How does a small protein hold on to a surface where greasy and charged groups lie side by side? The site considered here, on an Rrf2 family transcriptional regulator from the Parcubacteria group, consists of two helical stretches and the loop between them, with acidic side chains scattered among alanines, leucines and aromatic rings. Covering nonpolar groups is generally rewarding, but stripping water from a carboxylate is costly unless it gains a partner.

The target sequence is: MSYLTKETDYAIQFTLALKESDKDWPLSLKEFAKASGISFLFLQRIAKKLKEAGLIKSRLGADGGYWLARKPEKITLADIIEATEGSFAVVSCAKNKSCPNFSFCGQKDNFFELNREIKKFFGKKNLGQL

The starting design is a helical minibinder of 63 residues: DRHVESAVRAVRRKSDGFPYLRRSSKIFAFFVKGTLKRRGVEVTPRRARLIRRLAREAVRELQ

Modelled complex:
């Protein structure tokens, strides 16, 4: 069973490649798309979400590209998951999106606590460790 | 150049976990340059040319 989307998986792969980047050595999105087989449009969407979350930066132009906004040790897996999924949630109730019984669900406190503990676990893993 | 060749071997080993390193010499070279930078080795224009050549050779062999 997978709780992570393809978008999140690709975001992790992209940010791992960005560990080699900096402001003076940005990673070309077109070159990464070509090499990875991930569509350029899909990567653009991922990059937008990561940039909006403050995890990456970019420069436009022929010599442009992307780099990490923080050191790898300062970017956790939870940060990436939250950037791509909107909120870190193992279950739909924790996202408060798709649960029609949210107000009346007798188990929501247990699910929120479980989600908090799993988020804490992913918050302990950073890009520098990978 | 011992530094460049060592970095190429390191990126070659990395390619087992990052398949795109086997498909693009430009990305492979990017990883080699990043490895040298982390090791405090300057990437001169001469080294950059060598890195590009060795990256093309490595990707060709890995395909």
């Amino acid at each position: 069973m997978s709780y992570l989307t393809k978008e999140t998986d690709y975001a992790i792969q992209f940010t791992l490649a960005l560990k080699e980047s900096d402001k003076d050595w940005p990673l070309s999105l077109k070159e990464f798309a070509k090499a990875s087989g991930i569509s350029f449009l899909f990567l653009q969407r991922i990059a937008k979400k990561l940039k909006e979350a403050g995890l990456i930066k970019s420069r436009l132009g022929a010599d442009g590209g992307y780099w990490l906004a923080r050191k790898p040790e300062k970017i956790t897996l939870a940060d990436i998951i939250e950037a791509t999924e909107g909120s870190f949630a193992v279950v739909s109730c924790a996202k408060n999106k798709s649960c029609p019984n949210f107000s009346f669900c007798g188990q929501k406190d247990n699910f929120f606590e479980l989600n908090r503990e799993i988020k804490k676990f992913f918050g302990k893993k950073n890009l520098g460790q990978l | 150049d011992r530094h460049v060749e060592s970095a190429v071997r390191a990126v070659r080993r990395k390619s087992d976990g990052f398949p795109y390193l086997r498909r693009s010499s430009k990305i492979f070279a990017f990883f080699v340059k990043g490895t040298l930078k982390r090791r405090g080795v300057e990437v001169t224009p001469r080294r950059a040319r060598l890195i590009r050549r060795l990256a093309r050779e490595a990707v060709r062999e890995l395909q």

All structures and effects on binding described here are a prediction model's presumably reasonable guesses, and none has been measured. Each mutant is made from the template, meaning the best design so far, and is compared with it.

The first mutant carries Gly34→Ile in the binder's third helix, where the glycine only grazes the target's Glu20. It is disfavored by the calculation. No reliable bound arrangement emerges, so there are no new contacts to inspect. One possibility is that the helix passes too close to the target here to admit a branched side chain.

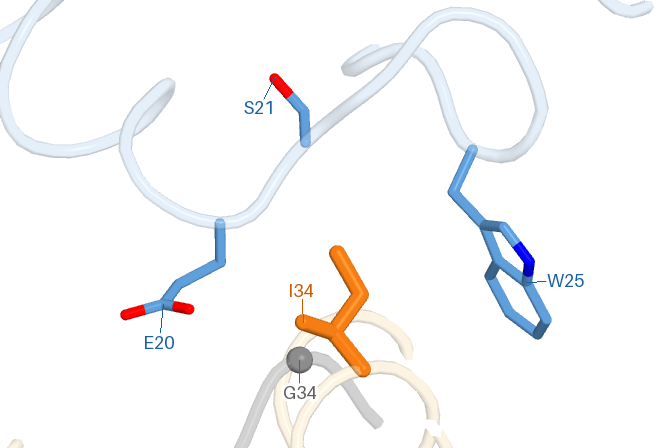
Gly34→Ile is shown with the old residue in gray, the new one in orange, and target residues Glu20, Ser21 and Trp25 in blue. In every panel, a dashed line is a polar contact in that particular model; the text goes by what most predictions agree on, which may be fewer bonds.

Arg23→Glu reverses a charge in the second helix, where the arginine donates a hydrogen bond to the backbone of target Ala35. This mutant is predicted to bind more weakly, and the model cannot place it with confidence. Glutamate cannot donate that bond, and its negative charge may be unwelcome at an already acidic site.

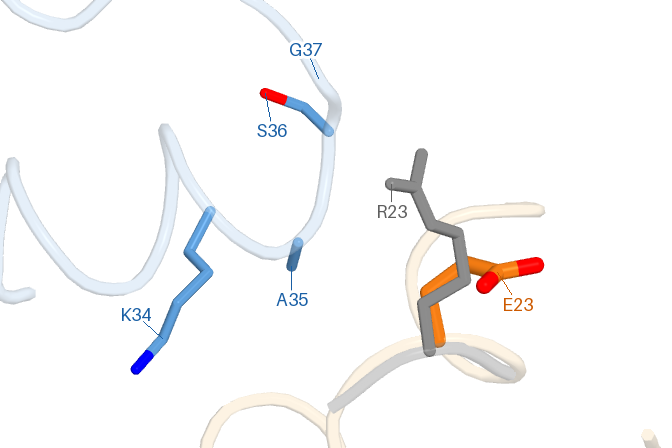
Arg23→Glu appears beside target residues Lys34, Ala35, Ser36 and Gly37.

In the same helix, Tyr20→Phe removes the hydroxyl from a ring that rests against the target's Phe32, Ala35 and Ser36. Predicted binding is essentially unchanged, and the template keeps its tyrosine. Phenylalanine retains Phe32 and Ala35 and trades Ser36 for Ala17, while binder Val43 leaves target Trp25. The ring therefore seems to matter more than the hydroxyl.

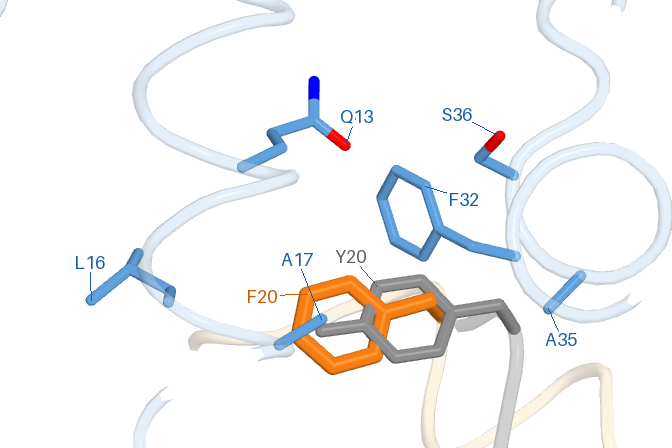
Tyr20→Phe is drawn among target residues that include Ala17, Phe32, Ala35 and Ser36.

With Arg23→Trp, a broad aromatic group replaces the arginine that bonds to the backbone of target Ala35. The calculation disfavors the change and gives no trustworthy picture of the complex. A rigid, neutral indole is probably a poor substitute for a flexible chain with a charged tip.

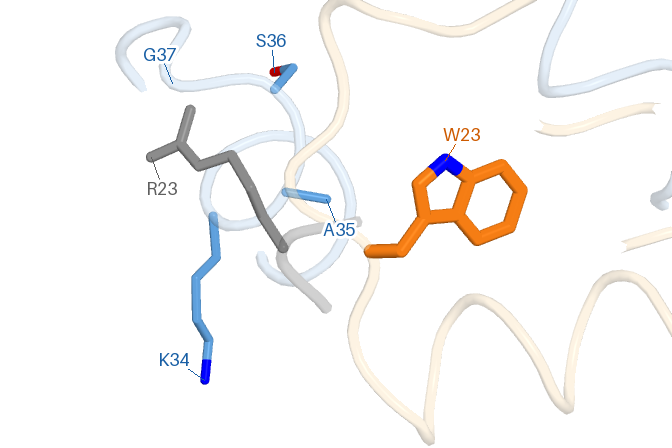
Arg23→Trp is shown with the target segment from Lys34 to Gly37.

Lys33→Leu alters a third-helix residue that lies against Trp25 in the target's loop. The mutant is predicted to bind more weakly. Leucine would seem a natural partner for tryptophan, but without a dependable model of the bound state, the contacts cannot explain the result.

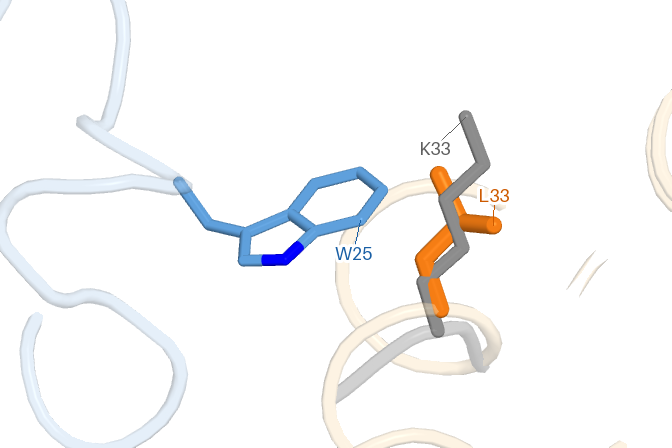
Lys33→Leu appears next to target Trp25.

Lys33→Val replaces the same lysine, again at its contact with target Trp25. The calculation favors this mutant, which becomes the template. Valine keeps the tryptophan contact, and binder Phe30 gains a backbone hydrogen bond with Trp25, although binder Val43 loses touch with it. Leucine also removes the charge, so greasiness alone is an unlikely explanation. Valine is shorter and branches nearer the backbone, which may let the loop settle more snugly against the helix.

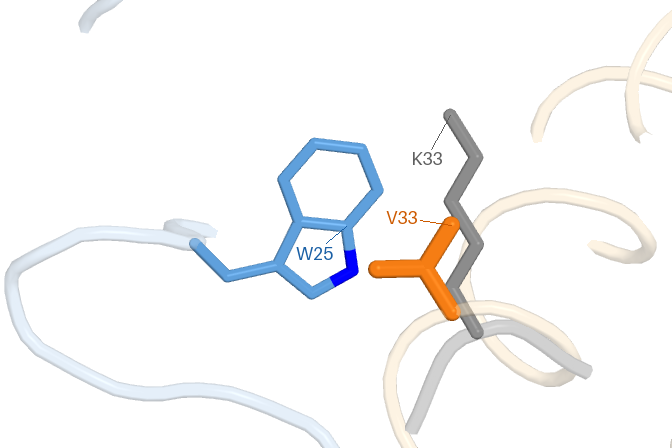
Lys33→Val is drawn with target Trp25.

Nearby, Phe31→Ile exchanges a ring that touches both Ala17 and Glu20 on the target. The change is strongly disfavored by the calculation. Isoleucine reaches only Glu20, and the binder's neighboring Phe30 loses its own contact with that residue. The ring's reach toward the small Ala17 probably helps seat this part of the helix.

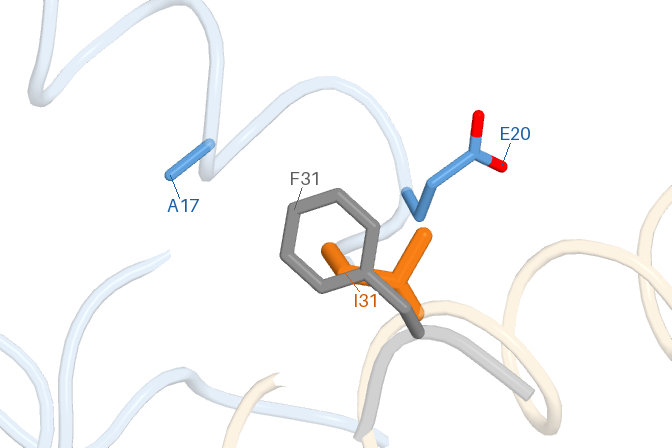
Phe31→Ile is shown against target Ala17 and Glu20.

Farther along the third helix, Lys37→His replaces a lysine that forms a salt bridge with target Asp22 and leans on Trp25. This mutant is predicted to bind much more weakly. Histidine preserves the tryptophan contact but loses the salt bridge. Being shorter and mostly uncharged at neutral pH, it is presumably unable to satisfy the aspartate.

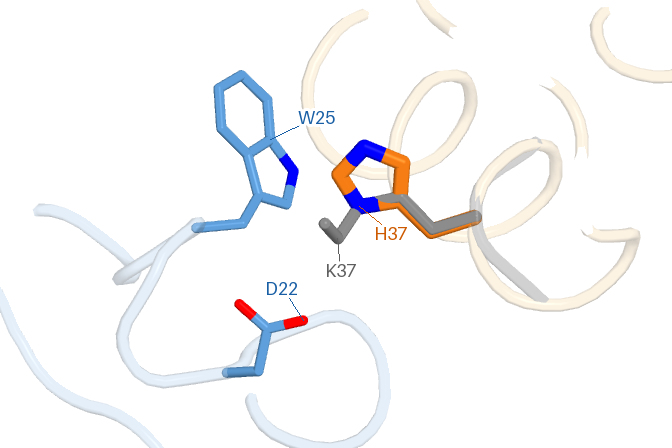
Lys37→His appears with target Asp22 and Trp25.

Phe30→Ile acts on the middle of the interface, where the ring meets the target's Glu20, Ser21, Trp25, Pro26 and Leu27, and the residue shares a backbone hydrogen bond with Trp25. The mutant is predicted to bind more tightly and takes over as the template, now carrying Lys33→Val + Phe30→Ile.

Isoleucine gives up Pro26 and the hydrogen bond but keeps the other contacts. Elsewhere, binder Arg23 now packs against target Ala35, and binder Ser24 shifts from Ala35 to touch and hydrogen-bond with target Glu31. The salt bridges from binder Lys14 to target Glu20 and from binder Lys26 to target Glu31 disappear. A more compact hydrophobic residue may allow a better overall fit that outweighs these losses.

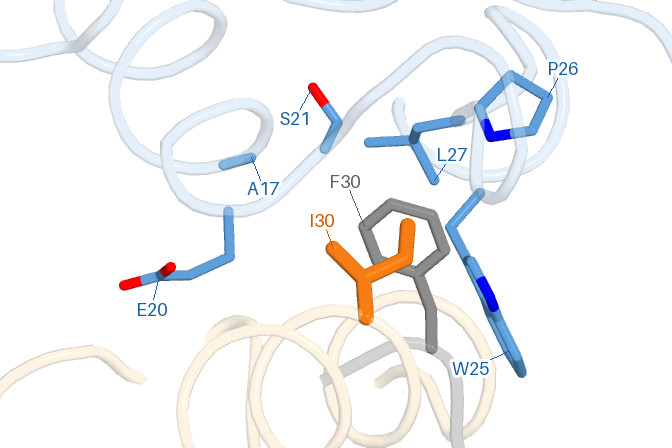
Phe30→Ile is drawn among target residues including Glu20, Ser21, Trp25, Pro26 and Leu27.

Ile30→Met puts an unbranched chain where isoleucine touches target Glu20, Ser21, Trp25 and Leu27. The calculation disfavors it. Methionine holds the other contacts but misses Trp25, and its greater flexibility may make it more costly to fix in place.

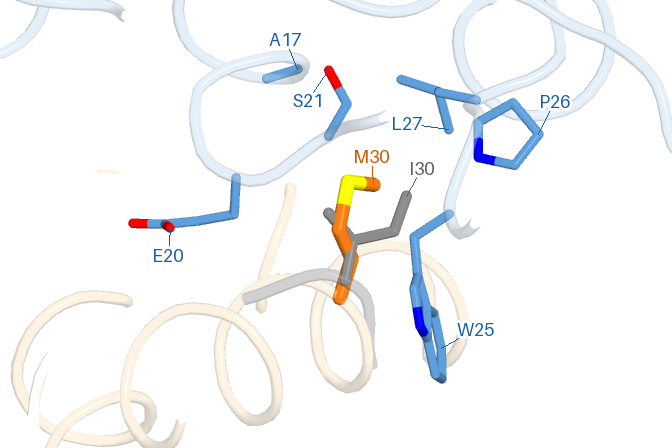
Ile30→Met is shown with target residues including Glu20, Ser21, Trp25 and Leu27.

Ile30→Gln offers a polar amide to the same group of target residues. This mutant is predicted to bind more weakly. Glutamine hydrogen-bonds to the backbone at Glu20 and Trp25 and packs against both and Ser21, but it loses Leu27. Binder Lys14 regains its salt bridge, while binder Arg52 gives up a contact with target Trp25. The new hydrogen bonds probably do little more than replace those made with water, and so fail to repay the lost nonpolar packing.

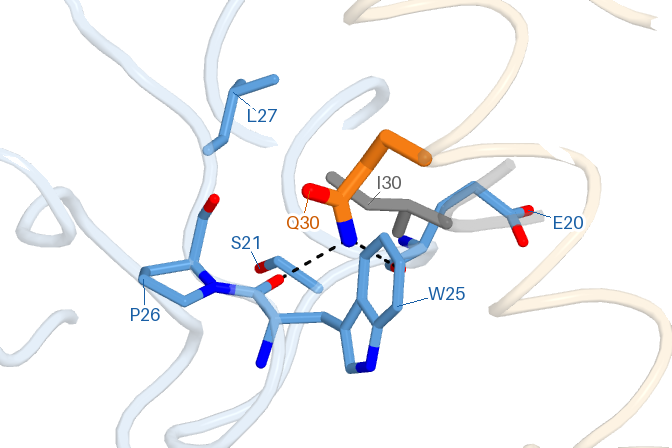
Ile30→Gln appears amid target Glu20, Ser21, Trp25, Pro26 and Leu27.

In the fourth helix, Ala48→Phe enlarges a small side chain that touches target Trp25. The change is disfavored by the calculation. Phenylalanine still meets the tryptophan, and binder Lys14 again pairs with target Glu20, but binder Ile30 and Arg52 both lose Trp25. The added ring seems to crowd out the tryptophan's other partners.

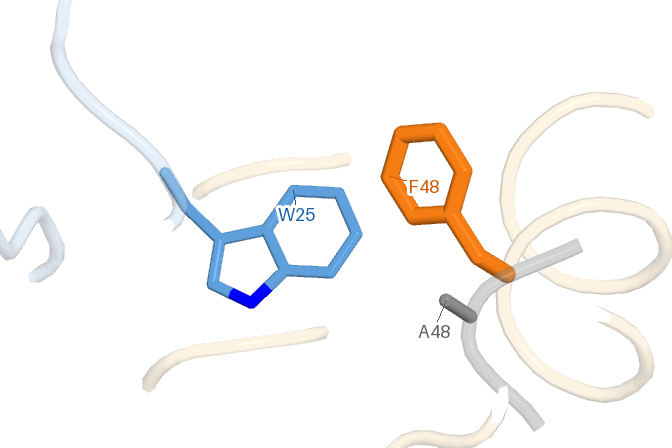
Ala48→Phe is drawn beside target Trp25.

Ile30→Arg brings a long, charged side chain to isoleucine's place among target Glu20, Ser21, Trp25 and Leu27. The mutant is predicted to bind far more weakly. All that packing vanishes, leaving a hydrogen bond to the backbone of target Pro26. Binder Tyr20 also loses target Ser36, and binder Arg52 loses Trp25. Despite the nearby glutamate, arginine forms no salt bridge, and it is probably too long and polar for this space.

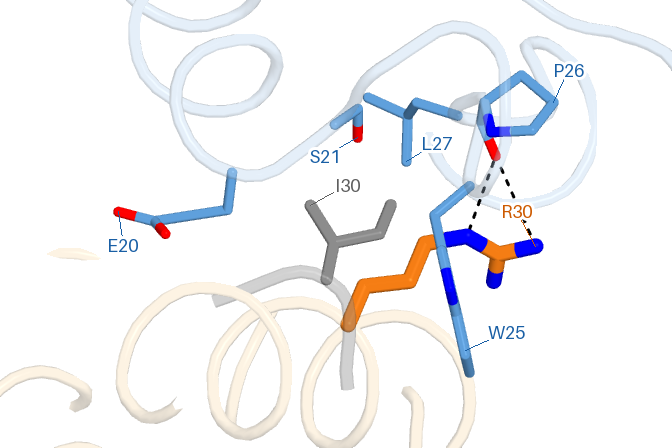
Ile30→Arg is shown with target Glu20, Ser21, Trp25, Pro26 and Leu27.

Ile30→Tyr sets an aromatic ring where the isoleucine contacts those same target residues. The calculation strongly disfavors it. Tyrosine lies along Trp25, Pro26 and Leu27 and bonds to the Pro26 backbone, abandoning Glu20 and Ser21. Binder Lys26 recovers its salt bridge with target Glu31, but binder Ser24 loses Glu31 and binder Arg23 stops packing against Ala35. This partly reverses the rearrangement seen with Phe30→Ile, suggesting that a ring here seats the binder differently, with the hydroxyl perhaps adding a further penalty.

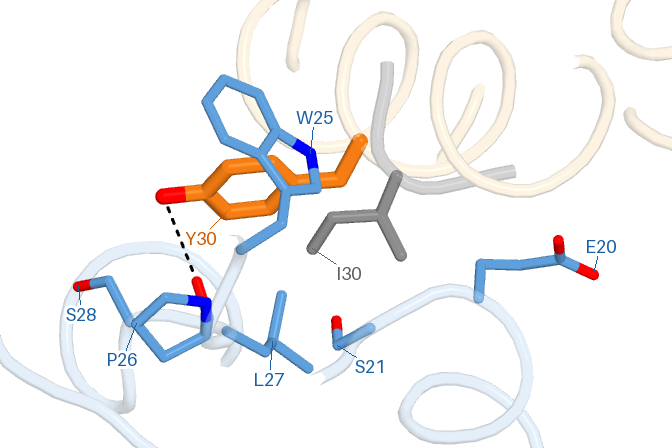
Ile30→Tyr appears with target Glu20, Ser21 and the stretch from Trp25 to Ser28.

Arg23→Trp is now tried in the current template, where the arginine both packs against target Ala35 and bonds to its backbone. Here the mutant is predicted to bind much more weakly. Tryptophan finds no lasting contact, and binder Tyr20 comes away from target Phe32, Ala35 and Ser36. Instead, binder Leu21 meets Ala35 and Ser36, and the backbone of binder Arg22 bonds to that of Ala35. The second helix appears to have shifted at the expense of its aromatic contact.

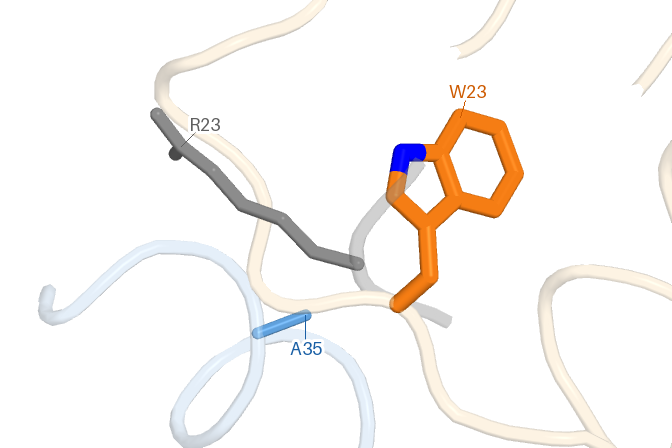
Arg23→Trp is drawn next to target Ala35.

Arg23→Met substitutes a flexible, neutral chain at the same contact with target Ala35. It is heavily disfavored by the calculation. Methionine only brushes the alanine, and binder Leu21 and Arg22 again move in as Tyr20 loses its packing. Since a slender side chain has the same effect as tryptophan, the missing charged tip is a likelier cause than bulk.

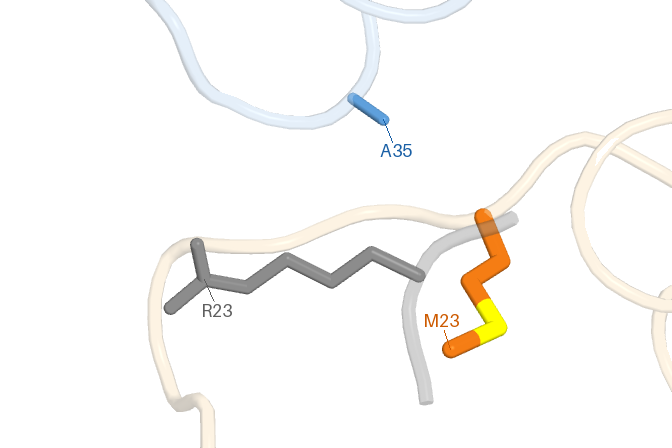
Arg23→Met is shown beside target Ala35.

Arg23→Lys exchanges the guanidinium group for an amine on the residue that touches and hydrogen-bonds to target Ala35. The change is favored by the calculation and enters the template. Lysine packs against Ala35 without the hydrogen bond, binder Tyr20 stays in place, and binder Lys14 recovers its salt bridge with target Glu20. Taken with glutamate, tryptophan and methionine, this suggests that a positive charge on a flexible chain matters more than that particular bond. The contacts do not clearly explain why lysine outranks arginine, since the Lys14 bridge also appears in disfavored mutants.

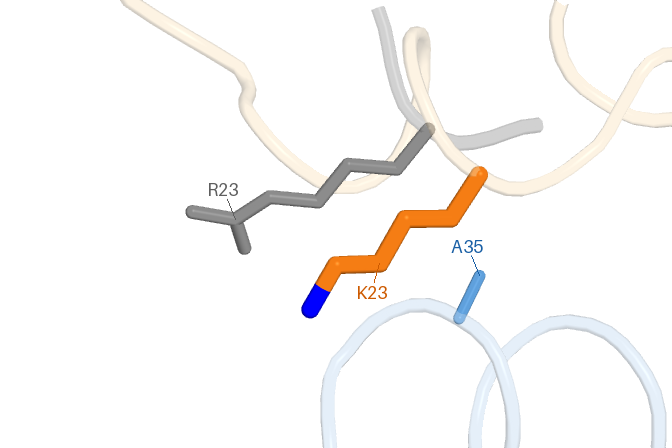
Arg23→Lys appears with target Ala35.

The best design of the series carries Arg23→Lys + Phe30→Ile + Lys33→Val. It is predicted to bind far more tightly than the starting design, and its interface is modelled with confidence.

Its sequence is: DRHVESAVRAVRRKSDGFPYLRKSSKIFAIFVVGTLKRRGVEVTPRRARLIRRLAREAVRELQ

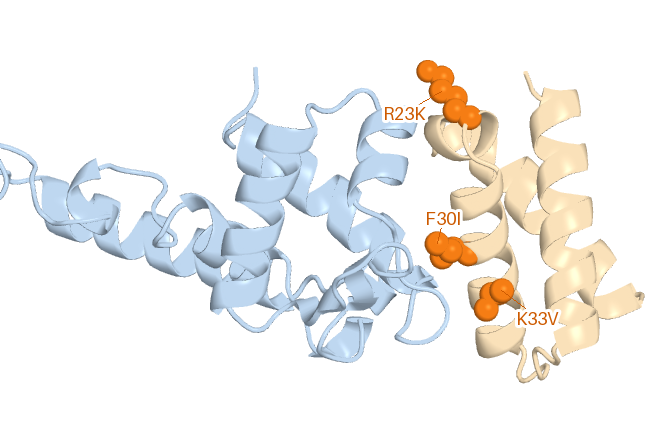
The whole final complex is shown with the target in pale blue, the binder in pale orange, and the side chains from Arg23→Lys + Phe30→Ile + Lys33→Val as orange spheres.

Against this target, the predictions favor a closely fitted nonpolar center carried by the binder's third helix. Position 30 does best with a compact, branched hydrophobic residue that spans target Glu20, Ser21, Trp25 and Leu27, whereas position 31 prefers an aromatic ring that reaches target Ala17. Around target Trp25, small side chains are preferred, with valine at binder position 33 and alanine at 48. Glycine is favored over isoleucine at binder position 34.

Around that center, the predictions favor partners for the target's acids. Binder Lys37 pairs with Asp22, and replacing it with histidine is costly. Binder Lys14 and Arg38 pair with Glu20, and binder Ser24, Lys26 and Ile27 meet Glu31, although none of these is tested directly. On the second helix, the preferred combination near target Ala35 is an aromatic ring at position 20, either tyrosine or phenylalanine, and a flexible cation at 23, with lysine ranking highest.

The changes to avoid, by the same calculations, are neutral or acidic residues at 23, aromatic, polar or long flexible side chains at 30, loss of the ring at 31, leucine at 33, added bulk at 34 or 48, and loss of the charge at 37. A new hydrogen bond or salt bridge is not enough to improve predicted binding when it comes at the cost of well-fitted packing.